# Nanobody substitutions against an Oscillospiraceae protein

The target is the large polyvalent protein-associated domain-containing protein from an Oscillospiraceae bacterium, possibly just one domain of it.

Target sequence: MTFPKILDGARVLYYTQQDYYGTVRYTTGEIAEYIRYLVICKYEKDAQYYLFGCNAEYEVVSDFPSVSVEQCMLIAENSYERDVSWIAMN

Starting nanobody, numbered sequentially along the chain: QVQLAETGGGLVQPGGARTLSCAASESISRFSILGWYRQAPGKPRELVAEIFRNGAELYGDSLKGRFTISRDNAANTVNLQMNNLAPEDTALYYCNALLFDGGKAREYWGQGTQVTVSS

Here is the predicted structure of the unmutated complex.
């Protein structure tokens, strides 16, 4: 209920509960960000979907374009260290 | 750098079958996603099939049942079995791989192999 309906200008279709899904690292190997949410979004004028990784402040720190919601979900399930459970945004 | 090489294209009769193979320069177990896309002249590139690290498969619309993706770990290839081919399946078929561990994604494409179904 409290998750944002818009992220980085894109409409949120699905999101996860807060957890530690993964990290974004500098080329040195040092952790730059923690991915605390996974989000599937759509920009109004873009044909693609996006799988976003967000920090605890709802800032987008990674993105992956995709052809469908199903592809986004499969990418997430095969790319992160935690089980992924999706919550549909109404 | 990862290199992907497709084989198995060529001319096929309508109703025929063909297997495409994609060999990778690194172990295929490293990729989150291995798959096939195709592009016919004048059309956008479209998803044909993908296989994920956990074994899940995803197919383009109307292709499930006719096309089957699989891994061959011994040969280090990802294969596409195509059955009941029709002229509308004529396209340049590309192997695709995504190397991804939750941080940075690196995407690789082959040069493509032509499949032509005679009319």
């Amino acid at each position: 209920m409290t998750f944002p309906k818009i992220l980085d200008g894109a409409r949120v279709l699905y999101y996860t509960q807060q957890d530690y899904y993964g990290t974004v690292r500098y080329t040195t190997g040092e952790i730059a960000e923690y991915i605390r949410y996974l989000v599937i979004c759509k920009y109004e004028k873009d044909a693609q979907y996006y799988l976003f990784g967000c920090n605890a402040e709802y800032e987008v720190v990674s993105d992956f374009p995709s052809v469908s919601v199903e592809q986004c979900m499969l990418i997430a399930e095969n790319s992160y260290e935690r089980d992924v459970s999706w919550i549909a945004m109404n | 750098q990862v290199q992907l090489a497709e084989t198995g294209g060529g001319l096929v009769q309508p109703g025929g079958a063909r297997t495409l193979s994609c060999a990778a320069s690194e172990s295929i177990s490293r990729f989150s996603i291995l798959g096939w896309y195709r592009q016919a002249p004048g059309k956008p590139r479209e998803l044909v099939a993908e296989i994920f690290r956990n074994g899940a498969e995803l197919y383009g619309d109307s292709l499930k049942g006719r096309f089957t993706i699989s891994r061959d770990n011994a040969a280090n290839t990802v294969n596409l079995q195509m059955n009941n081919l029709a002229p509308e399946d004529t396209a340049l078929y590309y192997c695709n791989a995504l190397l991804f561990d939750g941080g940075k994604a690196r995407e690789y494409w082959g040069q493509g192999t032509q499949v032509t179904v005679s009319s």

All structures and binding changes here are computed predictions, not measurements.

## Leu58→Ile

In the nanobody's CDR2, Leu58 rests against Glu70, Gln71 and Leu74 on a target helix. Leu58→Ile is predicted to be unfavorable for binding, so the starting sequence remains the working design.

The candidate has no reliably predicted pose. Isoleucine is just as greasy as leucine but branches closer to the backbone, which suggests that shape matters here.

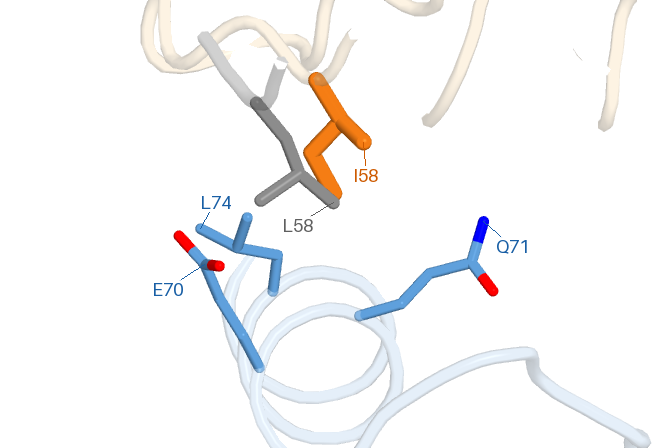
Leu58→Ile beside target Glu70, Gln71 and Leu74, with the old side chain gray, the new one orange and target residues blue. These views use one predicted model apiece and draw its polar contacts as dashes; the text goes by what most predictions agree on, which may be fewer bonds.

## Phe52→Asp/Leu58→Lys

Both substitutions fall in CDR2, where Phe52 lies against the target's Leu74, Ile75 and Asn78, and Leu58 meets the same helix. This variant may well bind less tightly than the working design, according to the prediction, and is dropped.

Its placement on the target is uncertain. Putting charges against a partly hydrophobic surface is probably costly, though neither substitution can be blamed individually.

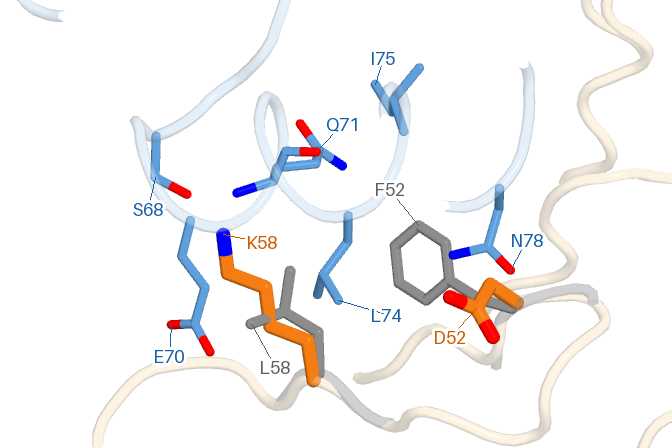
Phe52→Asp/Leu58→Lys laid onto the earlier pose, near target Glu70, Gln71, Leu74, Ile75 and Asn78.

## Ala105→Gly

Ala105, in CDR3, touches the target's Phe64. With Ala105→Gly, predicted binding is stronger than that of the working design, and the substitution is kept.

Gly105 only grazes Phe64, so the contacts don't explain the gain. Glycine's flexibility might let the loop settle more comfortably.

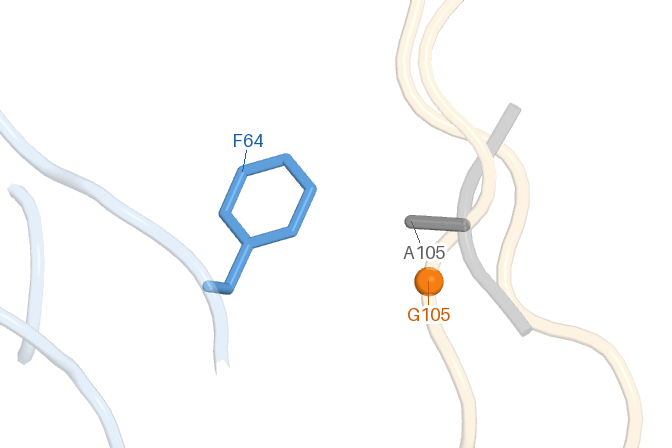
Ala105→Gly beside target Phe64.

## Leu58→Gly/Gly103→Asn

This candidate changes Leu58, on the target helix, and CDR3's Gly103, which brushes the target's Thr23, Ile35, Ser62 and Tyr80. The pair is predicted to be strongly unfavorable for binding and is discarded.

No dependable pose emerges. Glycine removes the side chain that covered target Leu74, while asparagine may crowd a tight spot in the loop. Either or both could be responsible.

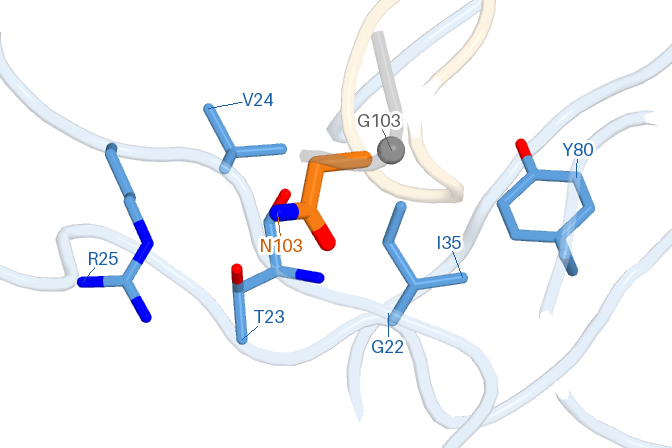
Gly103→Asn laid onto the earlier pose, near target Thr23, Val24, Arg25, Ile35 and Tyr80.

## Phe100→Val/Gly105→Phe

Within CDR3, Phe100 covers the target's Ile75, Ser79 and Tyr80, while Gly105 skims target Phe64. The double variant is expected to bind more tightly and becomes the working design.

Val100 keeps only the contact with Ser79, but Phe105 now spans Phe64, Ile75, Ser79 and Tyr80. In effect, the aromatic ring has moved along the loop. It may fill this largely hydrophobic patch better from there, although the two changes are not tested separately.

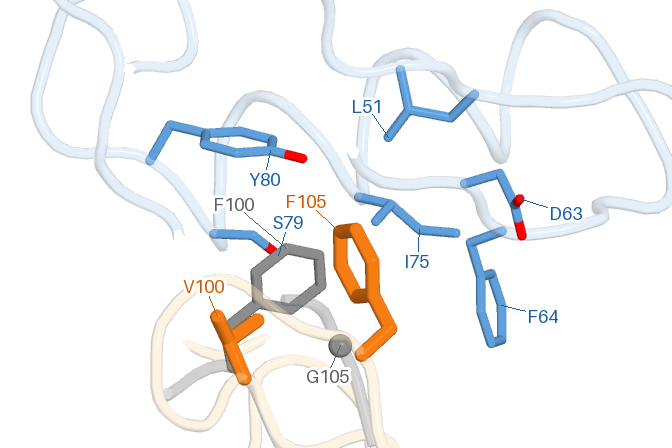
Phe100→Val/Gly105→Phe among target Leu51, Phe64, Ile75, Ser79 and Tyr80.

## Ser32→Asn

Ser32, in CDR1, hydrogen-bonds to the target's Ser79 and to the backbone of its Asn78. The Ser32→Asn variant has stronger predicted binding than the working design and replaces it.

Asn32 retains only the bond to Asn78. Elsewhere, the nanobody's Arg53 loses a hydrogen bond to that same backbone, and its Leu98 loses contact with target Ile75. An amide suits an exposed backbone, but these contacts do not account for the improvement.

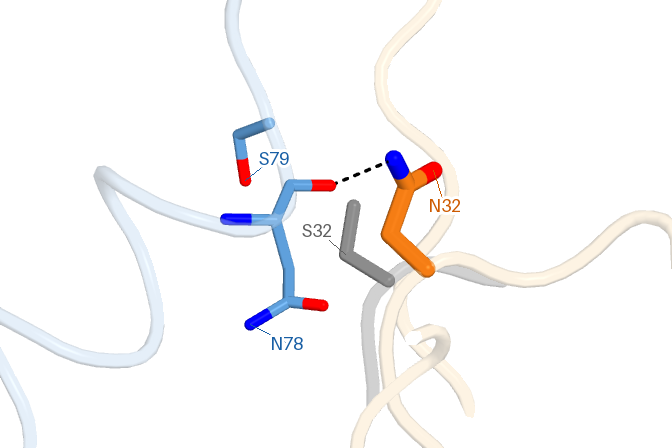
Ser32→Asn beside target Asn78 and Ser79.

## Val100→Leu

The nanobody's Val100 sits against target Ser79. Val100→Leu is computed to be favorable for binding and is carried forward.

Leu100 reaches Tyr80 as well as Ser79. Other nanobody residues also gain: Asn32 settles against target Ser79, Leu98 recovers Ile75, and Phe105 extends to Leu51. The longer side chain probably fills a gap and helps seat its neighbors.

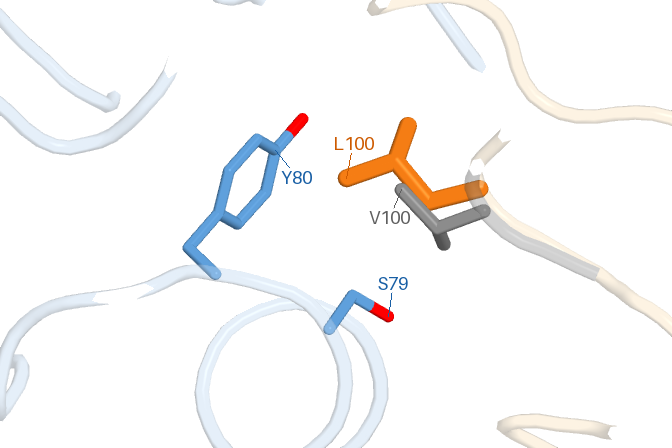
Val100→Leu beside target Ser79 and Tyr80.

## Phe52→Gln/Leu100→Phe

The nanobody's Phe52 covers target Leu74, Ile75 and Asn78, and its Leu100 meets Ser79 and Tyr80. The prediction is that this variant may well bind far less tightly, so the working design stands.

The complex cannot be modelled with confidence. Glutamine gives up a broad hydrophobic face, and a ring at position 100 may now compete with Phe105 for room. Their separate effects are unknown.

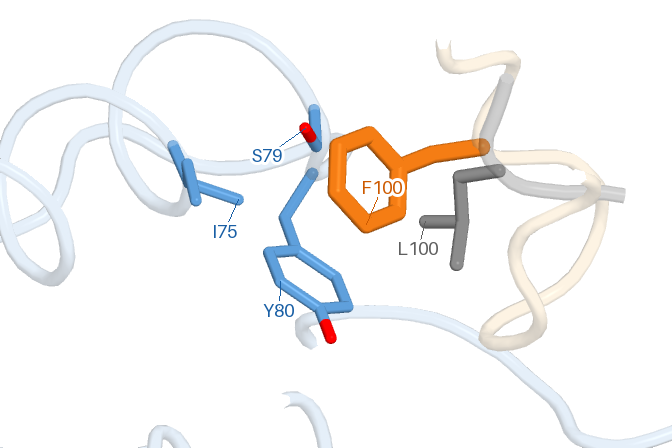
Leu100→Phe laid onto the earlier pose, near target Ile75, Ser79 and Tyr80.

## Glu107→Arg

Glu107, late in CDR3, leans on the target's Phe64. For Glu107→Arg, modelled binding is weaker than that of the working design, and glutamate stays.

Arg107 still touches Phe64, so the contacts offer no explanation. The reversed charge may suit its surroundings less well.

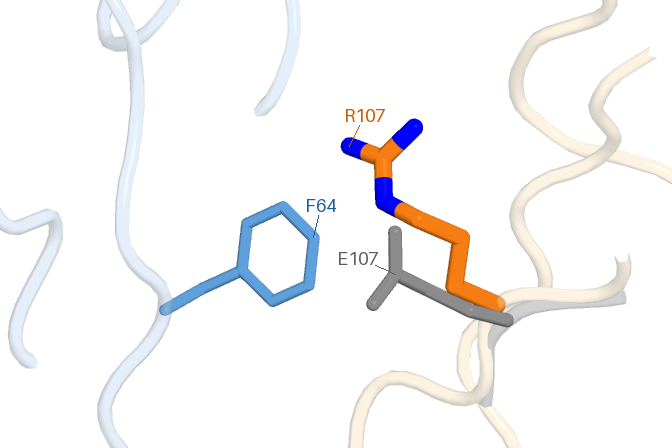
Glu107→Arg beside target Phe64.

## Leu100→Ile

The nanobody's Leu100 lies across target Ser79 and Tyr80. Leu100→Ile is predicted to be unfavorable for binding and is set aside.

Ile100 reaches only Ser79, as valine did. The nanobody's Asn32 also slips off Ser79, and Phe105 loses target Leu51. Both valine and isoleucine branch next to the backbone, so leucine's more distant fork is probably what lets it reach Tyr80.

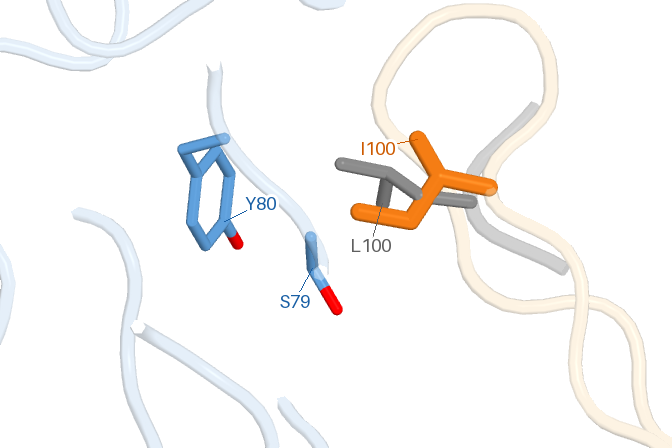
Leu100→Ile beside target Ser79 and Tyr80.

## Leu98→Gln/Gly102→Glu

In CDR3, Leu98 contacts the target's Phe64 and Ile75, while Gly102 makes a backbone-to-backbone hydrogen bond with its Arg25. This variant is expected to bind much less tightly than the working design and is not kept.

Glu102 preserves that bond and lies along Arg25, but Gln98 loses Ile75. The nanobody's Asn32, Phe105 and Glu107 also lose their packing against Ser79, Leu51 and Phe64, respectively. A polar amide in the hydrophobic patch is a plausible cause, though Glu102 could also disturb the loop.

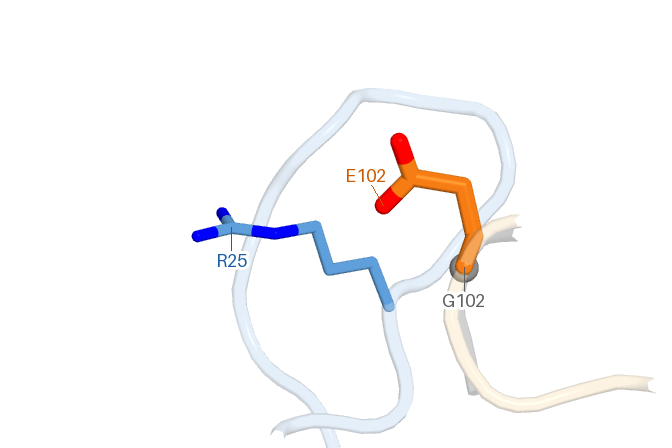
Gly102→Glu beside target Arg25.

## Ile33→Val/Phe52→Tyr/Lys104→Arg

These substitutions span all three CDRs. Ile33 touches target Ile75, Phe52 covers target Leu74, Ile75 and Asn78, and Lys104 has no lasting contact. Predicted binding of the triple variant is stronger, making it the working design.

Val33 now only brushes Ile75, Tyr52 keeps the ring's contacts, and Arg104 hydrogen-bonds to the backbone of target Arg25. That new bond is an appealing explanation, since arginine offers a broad hydrogen-bonding tip, but the credit belongs to the set.

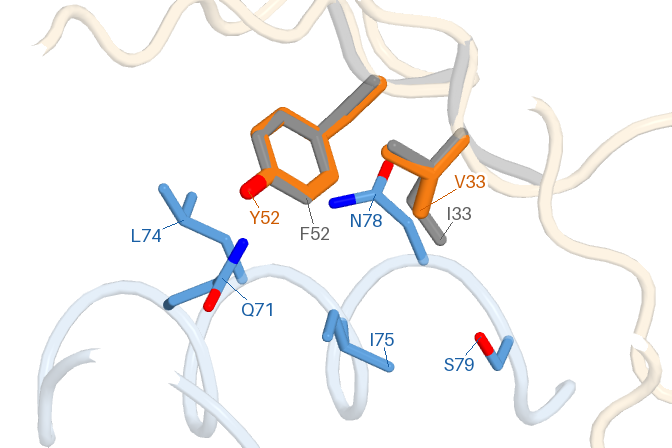
Ile33→Val and Phe52→Tyr near target Gln71, Leu74, Ile75, Asn78 and Ser79.

## Asn54→Trp/Phe105→Gly

CDR2's Asn54 rests on target Asn78 and hydrogen-bonds to it through its own backbone. CDR3's Phe105 contacts target Leu51, Phe64, Ile75, Ser79 and Tyr80. Together, the substitutions are predicted to be highly unfavorable for binding, and both are dropped.

The candidate has no trustworthy pose. Glycine served at position 105 earlier, but Phe100 then supplied a ring. Now the patch probably goes underfilled, and the bulky Trp54 may add its own cost.

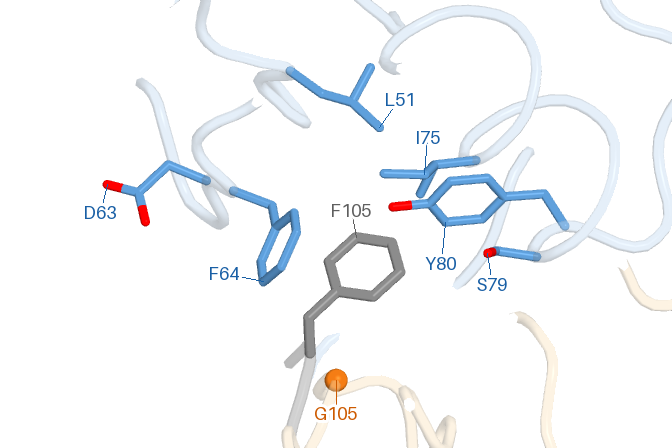
Phe105→Gly laid onto the earlier pose, near target Leu51, Phe64, Ile75, Ser79 and Tyr80.

## Asn54→Tyr/Phe105→Pro

The same nanobody positions change here: Asn54 beside target Asn78, and Phe105 in the hydrophobic patch. By prediction, this variant may well bind far less tightly, leaving the working design unchanged.

Tyr54 maintains the contacts with Asn78, but Pro105 touches only Phe64. The nanobody's Arg53 and Arg104 lose their hydrogen bonds to target Asn78 and Arg25, respectively. Losing the aromatic ring and constraining the loop seem the likelier causes, although Tyr54 may contribute.

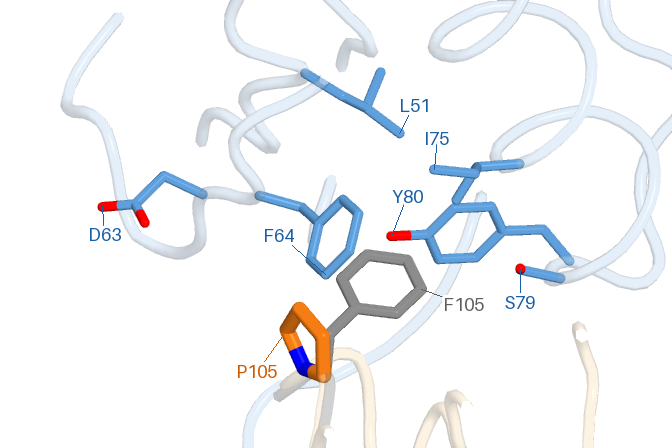
Phe105→Pro near target Leu51, Phe64, Ile75, Ser79 and Tyr80.

## Leu98→Gln/Leu100→Phe/Phe105→Ala

All three changes are in CDR3. Leu98 touches target Phe64 and Ile75, Leu100 touches Ser79 and Tyr80, and Phe105 spans all of these plus Leu51. Computed binding is much weaker than that of the working design, which is retained.

Phe100 covers Phe64, Ile75 and Ser79, while Gln98 and Ala105 meet only Phe64. The nanobody also loses Gly102's bond to Arg25, Asn32's packing against Ser79 and Glu107's against Phe64. A ring at position 100 apparently cannot make up for the other two changes.

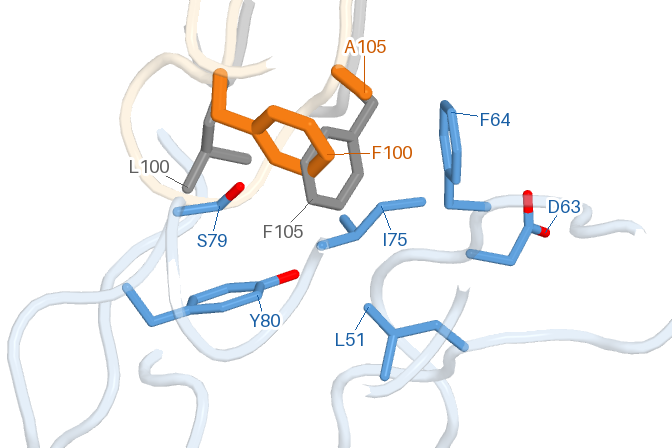
Leu100→Phe and Phe105→Ala near target Leu51, Phe64, Ile75, Ser79 and Tyr80.

## Leu58→Val

The nanobody's Leu58 still lies against target Glu70, Gln71 and Leu74. Leu58→Val is predicted to be unfavorable for binding, so leucine stays.

Val58 makes only a glancing contact with Leu74. Together with the isoleucine result, this suggests that the site needs both leucine's reach and its shape.

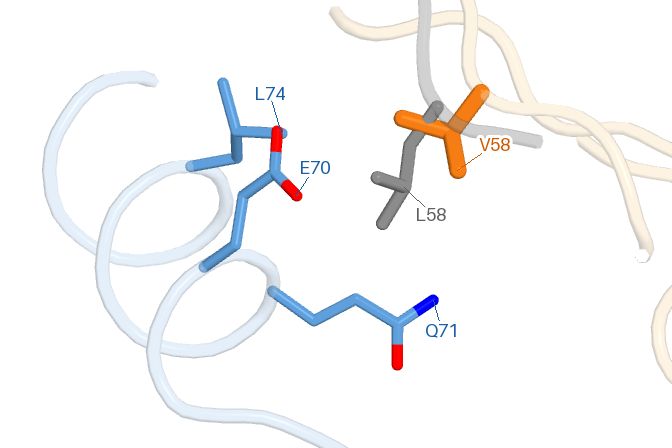
Leu58→Val beside target Glu70, Gln71 and Leu74.

## What this target wants from a binder

The best design carries Ser32→Asn/Ile33→Val/Phe52→Tyr/Phe100→Leu/Lys104→Arg/Ala105→Phe. It has a confidently modelled interface and is predicted to bind far better than the starting nanobody.

Final sequence: QVQLAETGGGLVQPGGARTLSCAASESISRFNVLGWYRQAPGKPRELVAEIYRNGAELYGDSLKGRFTISRDNAANTVNLQMNNLAPEDTALYYCNALLLDGGRFREYWGQGTQVTVSS

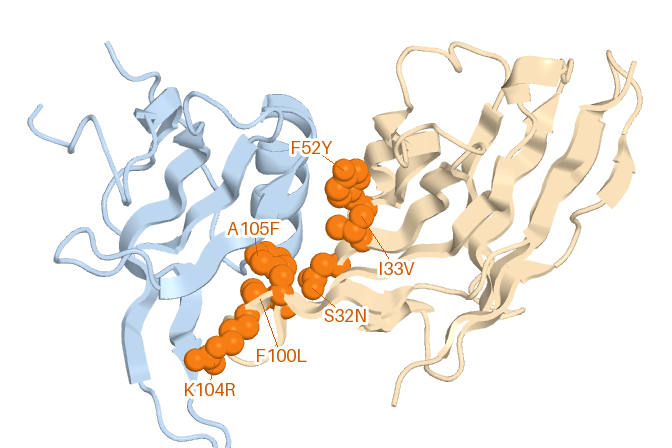
The final complex, with the target pale blue, the nanobody pale orange and side chains that differ from the start as orange spheres.

The predictions favor a hydrophobic CDR3 cluster, with Phe105 flanked by Leu98 and Leu100, over the target's Leu51, Phe64, Ile75, Ser79 and Tyr80. Along the target helix from Glu70 to Asn78, they favor an aromatic ring at nanobody position 52 and leucine at 58.

Hydrogen bonds surround this core. The nanobody's Asn32, Arg53 and Asn54 engage target Asn78, while Tyr37 and Glu50, never varied, hold Gln71. Gly102 and Arg104 bond to the backbone of target Arg25, and Gly103 to that of Thr23.

The predictions argue against valine or isoleucine in place of Leu58 or Leu100, and against arginine at 107. More tentatively, since these changes came in combinations, they favor avoiding polar replacements at 52, 58 and 98, added side chains at 102 and 103, and removal of the ring at 105.